Fitting a minibinder to a Sorangium glycogen-binding domain protein

A phenylalanine on a beta strand marks this target site, with further aromatic residues and several arginines nearby. It belongs to an AMP-activated protein kinase glycogen-binding domain-containing protein from Sorangium, and the sequence used here may be a single domain of that protein.

Target sequence: MKRIKLKLHSDEYHLSAVGFLFEAPAPAADPEGVKPFSIRNTVFPEFDLEPGNYVFRFRIRNGSGKFQLFAFDPKTNQSTRAEYDTASGADGLTFRFTVAP

The starting design, a 92-residue minibinder: LSNARHLDIDLETADSVQLYENRRPYFYDVELGGHDFDIQVLEVGGRYRPYVRDADDEESTEFRQIGPDYDRDTFLATLRALSAADLLAYLQ

Every structure and binding verdict here comes from computation, not experiment.

That phenylalanine is the target's Phe20, and the starting binder surrounds it with Pro25, Phe27, Gln40, Leu42 and Tyr51. Acidic binder residues pair with the target's Arg40, Arg59 and Arg61. In each round, a script makes one or more substitutions in the best design so far, the incumbent, and the variant is compared with it.

Round 1. S60A removes the hydroxyl from a binder loop serine that only grazes the target's Ser38. The substitution is predicted to be harmless, though no improvement, so the starting design stays. Ala60 makes the same glancing contact, suggesting that the hydroxyl contributes little.

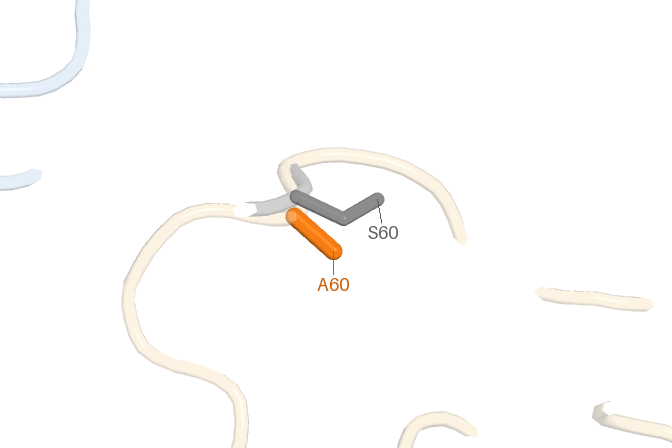
S60A, with the old side chain gray and the new one orange; target residues, blue in these close-ups, are too distant to appear here. Dashes in these pictures mark polar contacts in a single prediction; the text goes by what most predictions agree on, which may be fewer bonds.

Round 2. Q40E puts a charge on the binder's third strand, where Gln40 rests against the target's Val18, Gly19, Phe20 and Pro36 and hydrogen-bonds to the Gly19 backbone. The calculation has no real preference, and the incumbent stands. Glu40 loses touch with Gly19 but keeps the other packing. A new backbone hydrogen bond from binder Gln18 to target Arg57 may offset the loss.

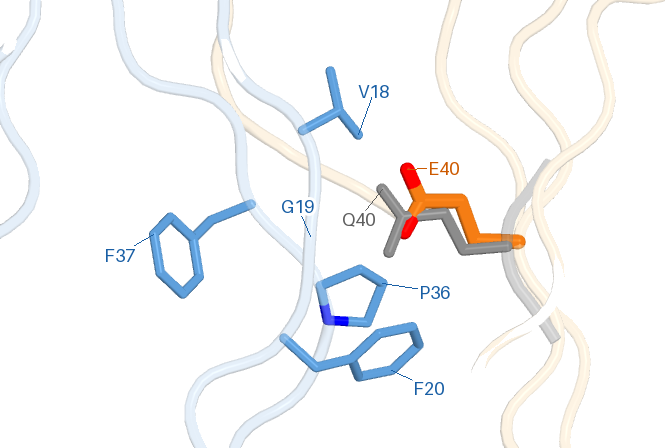
Q40E beside the target's Val18, Gly19, Phe20, Pro36 and Phe37.

Round 3. E59K reverses the charge of a binder loop residue that just brushes the target's Val43. It is predicted to be harmless and is not kept. Lys59 makes no lasting contact with the target, which probably explains why either charge will do.

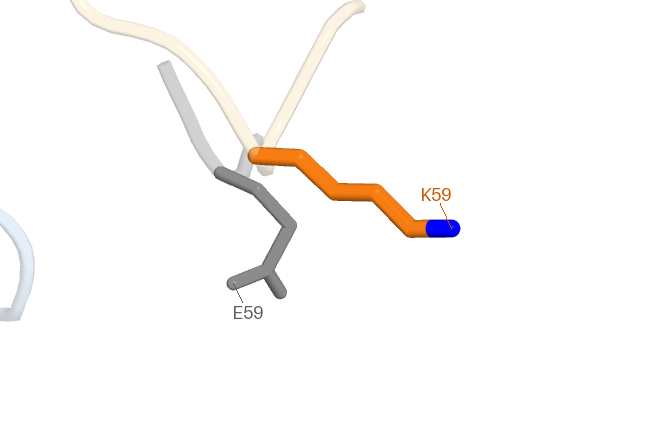
E59K, with no target residue near enough to draw.

Round 4. N22L replaces a binder loop asparagine that has no regular partner on the target. The calculation rates the variant level with the incumbent, which stays. Leu22 finds no partner either, so its hydrophobic surface apparently goes unused.

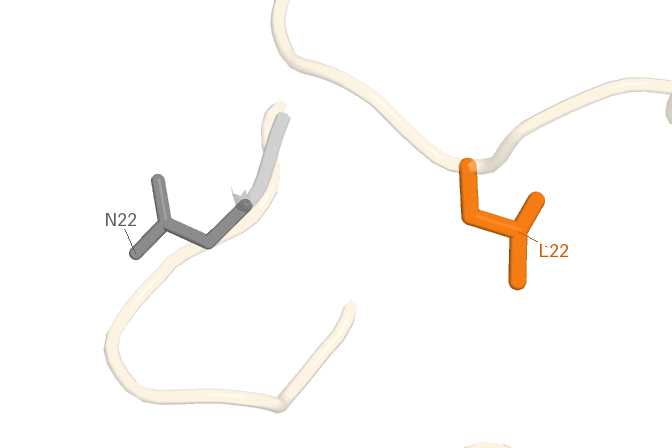
N22L, with the old binder laid onto the new pose and no target residue in range.

Round 5. R23M takes the charge off a second-strand binder position, where arginine lies against the target's Phe22, Ala26 and Pro31. The predicted effect is neutral, and the substitution is dropped. Met23 still reaches Phe22 and Pro31, suggesting that the arginine's hydrocarbon stem matters more here than its charge.

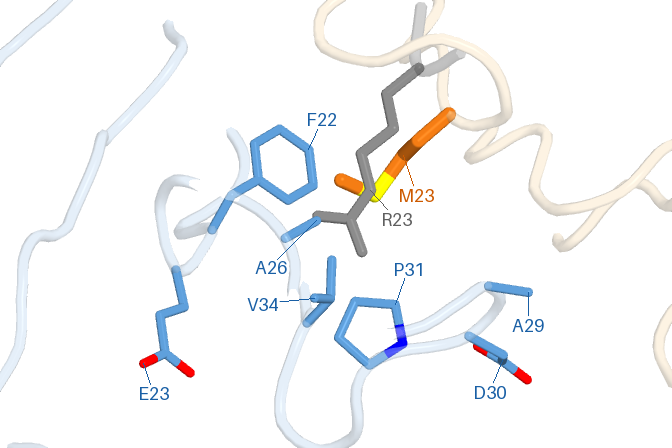
R23M among target residues including Phe22, Ala26, Pro31 and Val34.

Round 6. Y20F/L42Y alters the binder's first-strand Tyr20, which touches the target's Ala24, and its third-strand Leu42, which sits on the target's Phe20 and Phe22. The pair is strongly disfavored by the calculation and discarded. The variant cannot be placed reliably on the target. Tyrosine may be too bulky for the leucine's place, but the two substitutions cannot be judged separately.

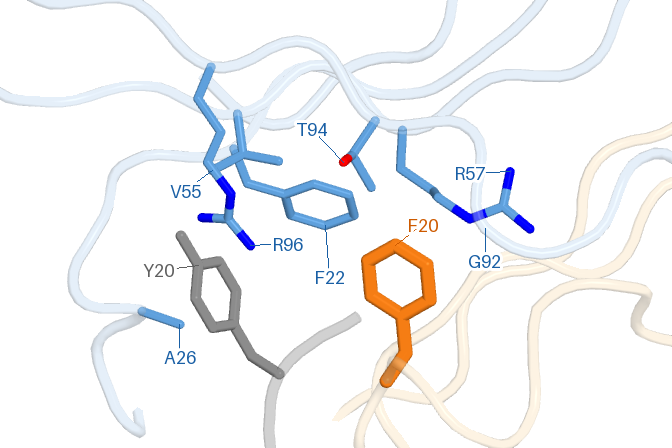
Y20F, with the variant laid onto the earlier pose near target residues including Phe22, Ala26, Val55 and Arg57.

Round 7. R53M replaces an arginine on the binder's fourth strand that both touches and hydrogen-bonds to the target's Ser38. This is predicted to be harmless, leaving the incumbent in place. Met53 keeps the packing without the hydrogen bond. That bond may be dispensable, or balanced by new ones from binder Arg23 to the target backbone at Pro27 and Asp30.

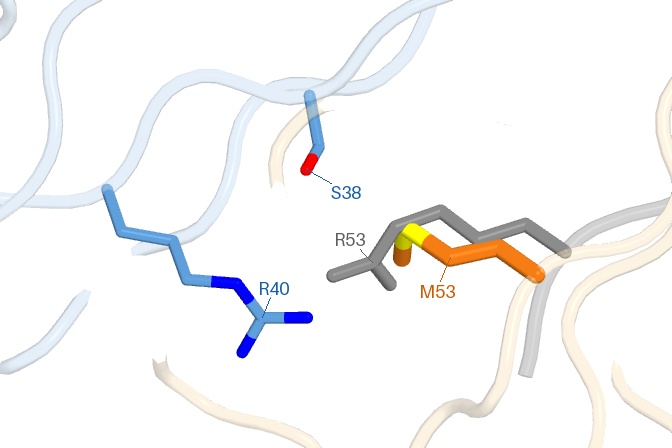
R53M next to the target's Ser38 and Arg40.

Round 8. D29L/A55V changes the binder's second-strand Asp29, salt-bridged to the target's Arg59 and Arg61, and its loop residue Ala55, at the edge of Arg61's reach. Together they are predicted to be harmful, and neither is kept. No dependable model of the complex emerges. Leucine cannot pair with arginine as aspartate does, and valine may crowd Arg61, so either could be responsible.

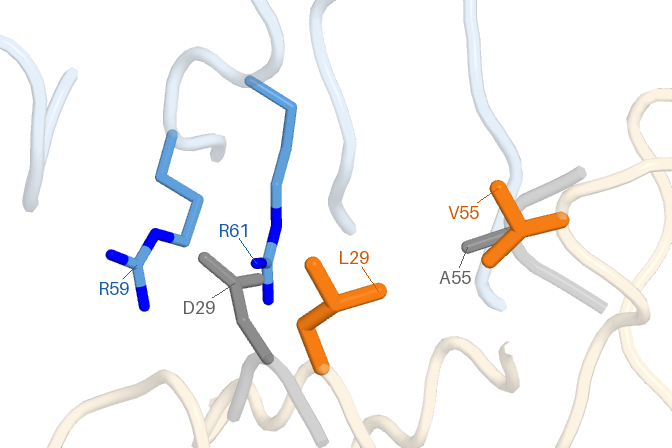
D29L/A55V with the target's Arg59 and Arg61.

Round 9. V17H/F27L changes the binder's first-strand Val17, which touches the target's Arg57, and second-strand Phe27, which spans the target from Val18 to Phe20 and from Arg57 to Arg59. The calculation neither favors nor disfavors the pair, so the incumbent remains. His17 still meets Arg57, while Leu27 retains only Phe20 and Arg59. A smaller hydrophobic residue seems adequate at binder position 27, at least alongside His17.

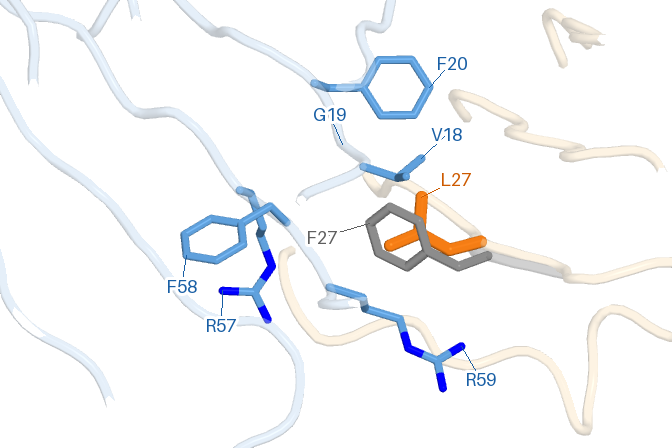
F27L against the target's Val18, Gly19, Phe20, Arg57, Phe58 and Arg59.

Round 10. E58D shortens a binder loop glutamate that leans on the target's Arg40 and forms a salt bridge with it. The shortening is predicted to be harmless but is not adopted. Asp58 preserves the salt bridge, so the extra length looks unnecessary.

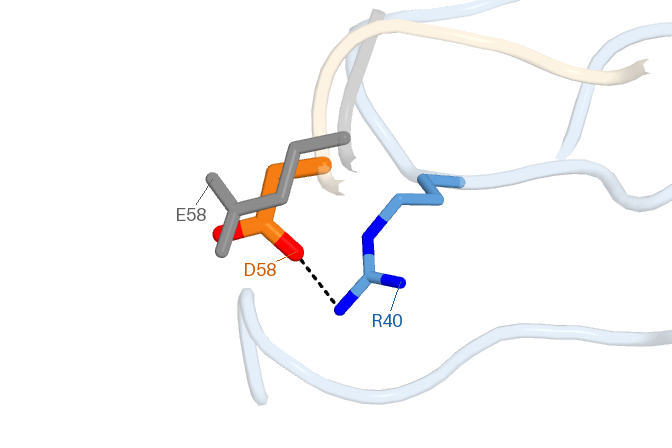
E58D beside the target's Arg40.

Round 11. S16E/E31R changes the binder's first-strand Ser16, which skims the target's Arg57, and second-strand Glu31, which has no consistent target contact. The pair is favored by the calculation and gives a new incumbent. Neither new side chain steadily engages the target, so the contacts do not explain the gain, and neither substitution can claim it alone.

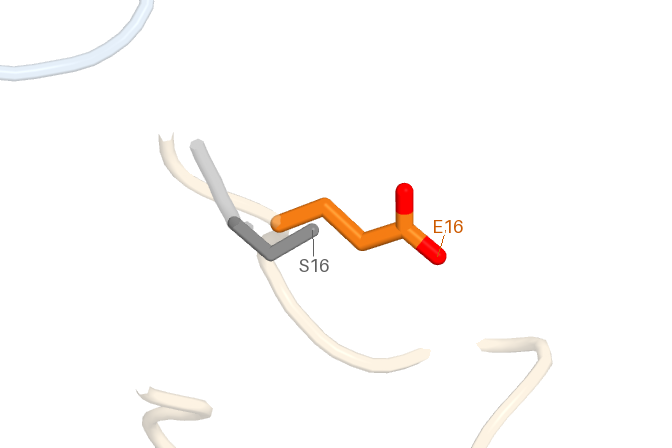
S16E, with no target residue close enough to show.

Round 12. L42K puts lysine on the binder's third strand, where the incumbent's Leu42 nestles against the target's Phe20, Phe22 and Glu32. It is predicted to be very harmful and is rejected. The calculation finds no convincing bound arrangement. Burying a charge against these aromatic rings probably costs more than the nearby glutamate could repay.

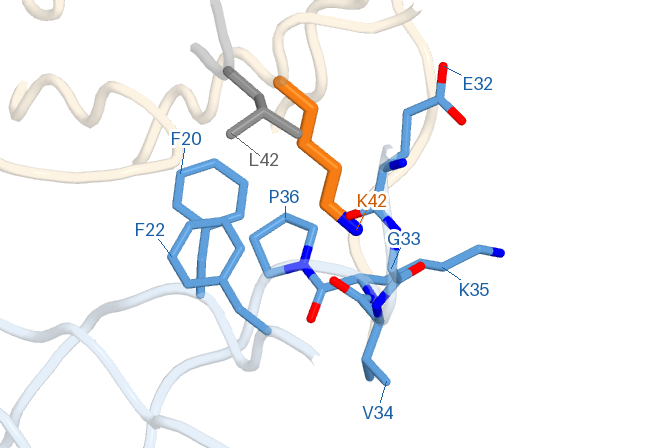
L42K, with the variant laid onto the earlier pose among target residues including Phe20, Phe22, Glu32 and Val34.

Round 13. F27R replaces the binder ring that, in this incumbent, covers the target's Val18, Gly19 and Arg59. The calculation strongly disfavors it, and Phe27 stays. The variant's placement is too uncertain to read contacts from. Since leucine is tolerated here in round 9, the likelier problem is a positive charge on a nonpolar patch beside Arg59, rather than loss of the ring.

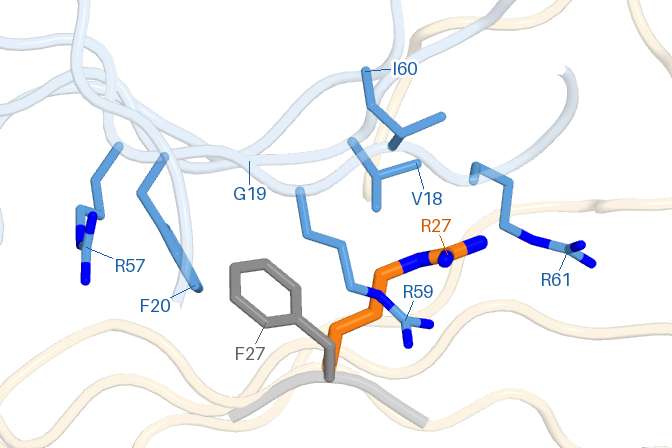
F27R, with the variant laid onto the earlier pose near target residues including Val18, Phe20, Arg57 and Arg59.

Round 14. P25L exchanges a proline in the binder's second strand that contacts the target's Phe20 and Phe22. The substitution is predicted to be very helpful and joins the incumbent. Leu25 keeps both rings and also reaches the target's Arg57. The binder's first strand engages differently too: Glu16 meets target Arg59, Gln18 hydrogen-bonds to the backbone of target Phe58, and the Leu19 backbone bonds to Arg57. Binder Asp15 loses its salt bridge and Gln40 its hydrogen bond. Proline fits poorly in most strands, so leucine may improve the sheet's shape as well as its packing.

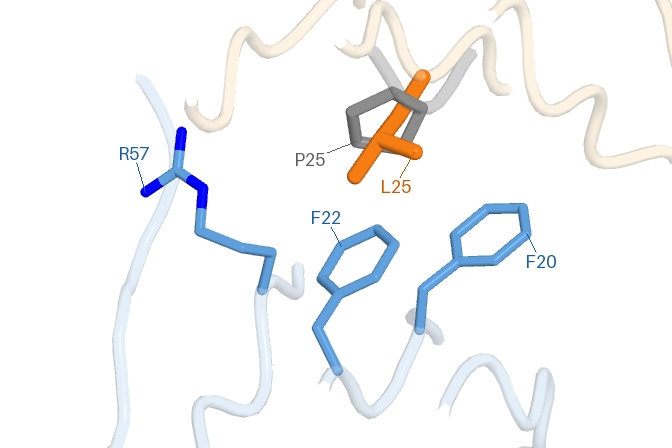
P25L with the target's Phe20, Phe22 and Arg57.

Round 15. R23Y returns to binder Arg23, which now touches the target's Phe22 and Ala26 and hydrogen-bonds to the backbone of its Pro27. Tyrosine is favored by the calculation and carried forward. Tyr23 keeps these interactions and adds packing against target Pro27 and Val34, while binder Gln40 and Arg53 regain their hydrogen bonds. A broad ring with a hydroxyl may offer what methionine does not, although round 5 uses an earlier incumbent.

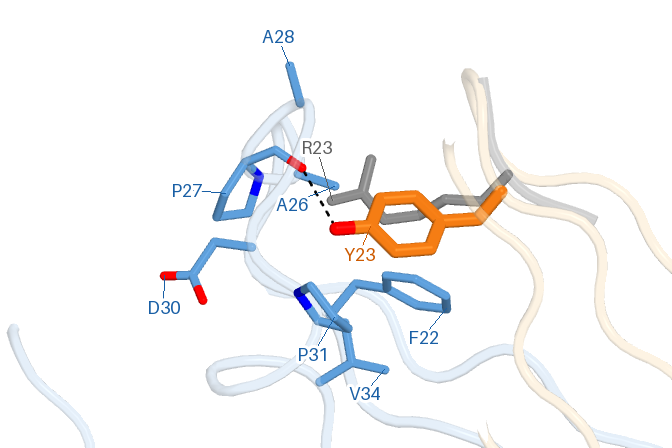
R23Y among target residues including Phe22, Ala26, Pro27 and Val34.

Round 16. A55L enlarges the binder loop alanine that lightly brushes the target's Arg61. The change is predicted to be very harmful, so alanine stays. Leu55 does press against Arg61, but binder Asp29 loses its packing there, and binder Arg53 ends up near Arg61's like charge. The salt bridge from binder Glu16 to target Arg59 also disappears. Extra bulk seems to upset this charged network, which would fit the valine in round 8 too.

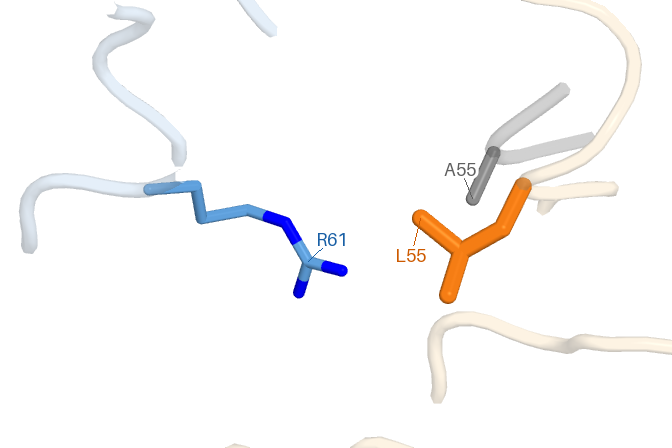
A55L next to the target's Arg61.

Round 17. E21L replaces a binder loop glutamate that lies against the target's Ala26 and hydrogen-bonds to its backbone. The calculation disfavors it, and the incumbent holds. Leu21 scarcely reaches Ala26, and binder Tyr23 loses contact with that residue too. The glutamate's hydrogen bond probably helps hold the two loops together.

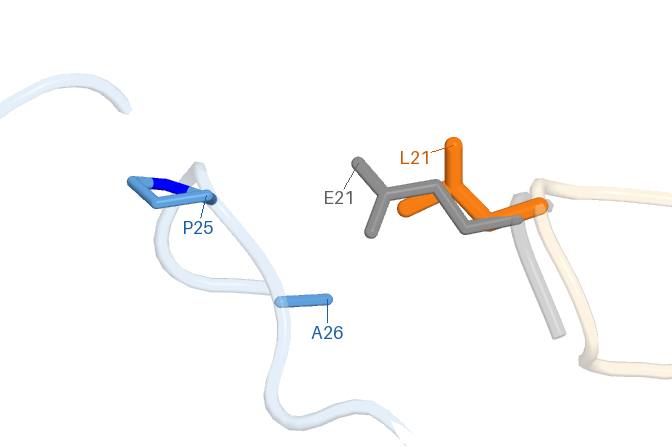
E21L beside the target's Pro25 and Ala26.

The best design overall is the one from round 15, carrying S16E/R23Y/P25L/E31R, and the calculation strongly favors it over the start.

Final sequence: LSNARHLDIDLETADEVQLYENYRLYFYDVRLGGHDFDIQVLEVGGRYRPYVRDADDEESTEFRQIGPDYDRDTFLATLRALSAADLLAYLQ

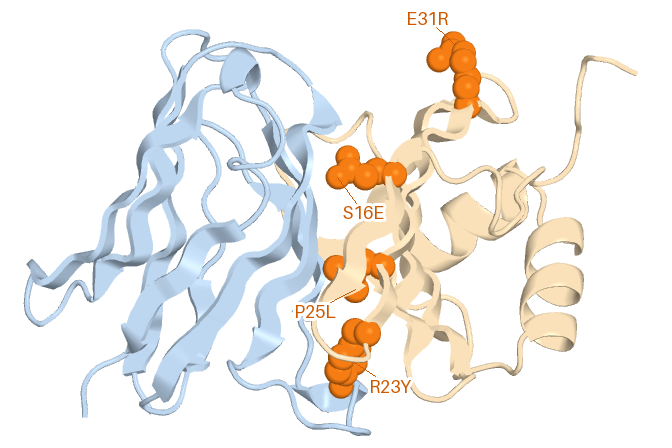
The final complex, with the target pale blue, the binder pale orange and the side chains that differ from the start as orange spheres.

The predictions favor a binder that covers the target's Phe20 and Phe22 with uncharged, largely hydrophobic side chains. On the binder, that means leucine over proline at 25, leucine at 42, phenylalanine or perhaps leucine at 27, and tyrosine at 23 to reach the adjoining target loop. Binder Tyr51, Thr61 and Phe63 extend the modelled interface along the target's Pro36 to Ser38, though no round tests them.

Around this core, the favored design is polar. Binder acids at 16, 29 and 38 face the target's Arg59 and Arg61, and Glu21 bonds to the target's backbone. The predictions argue against positive charge at binder positions 27 and 42, bulk at 55, and trading the glutamate at 21 for leucine.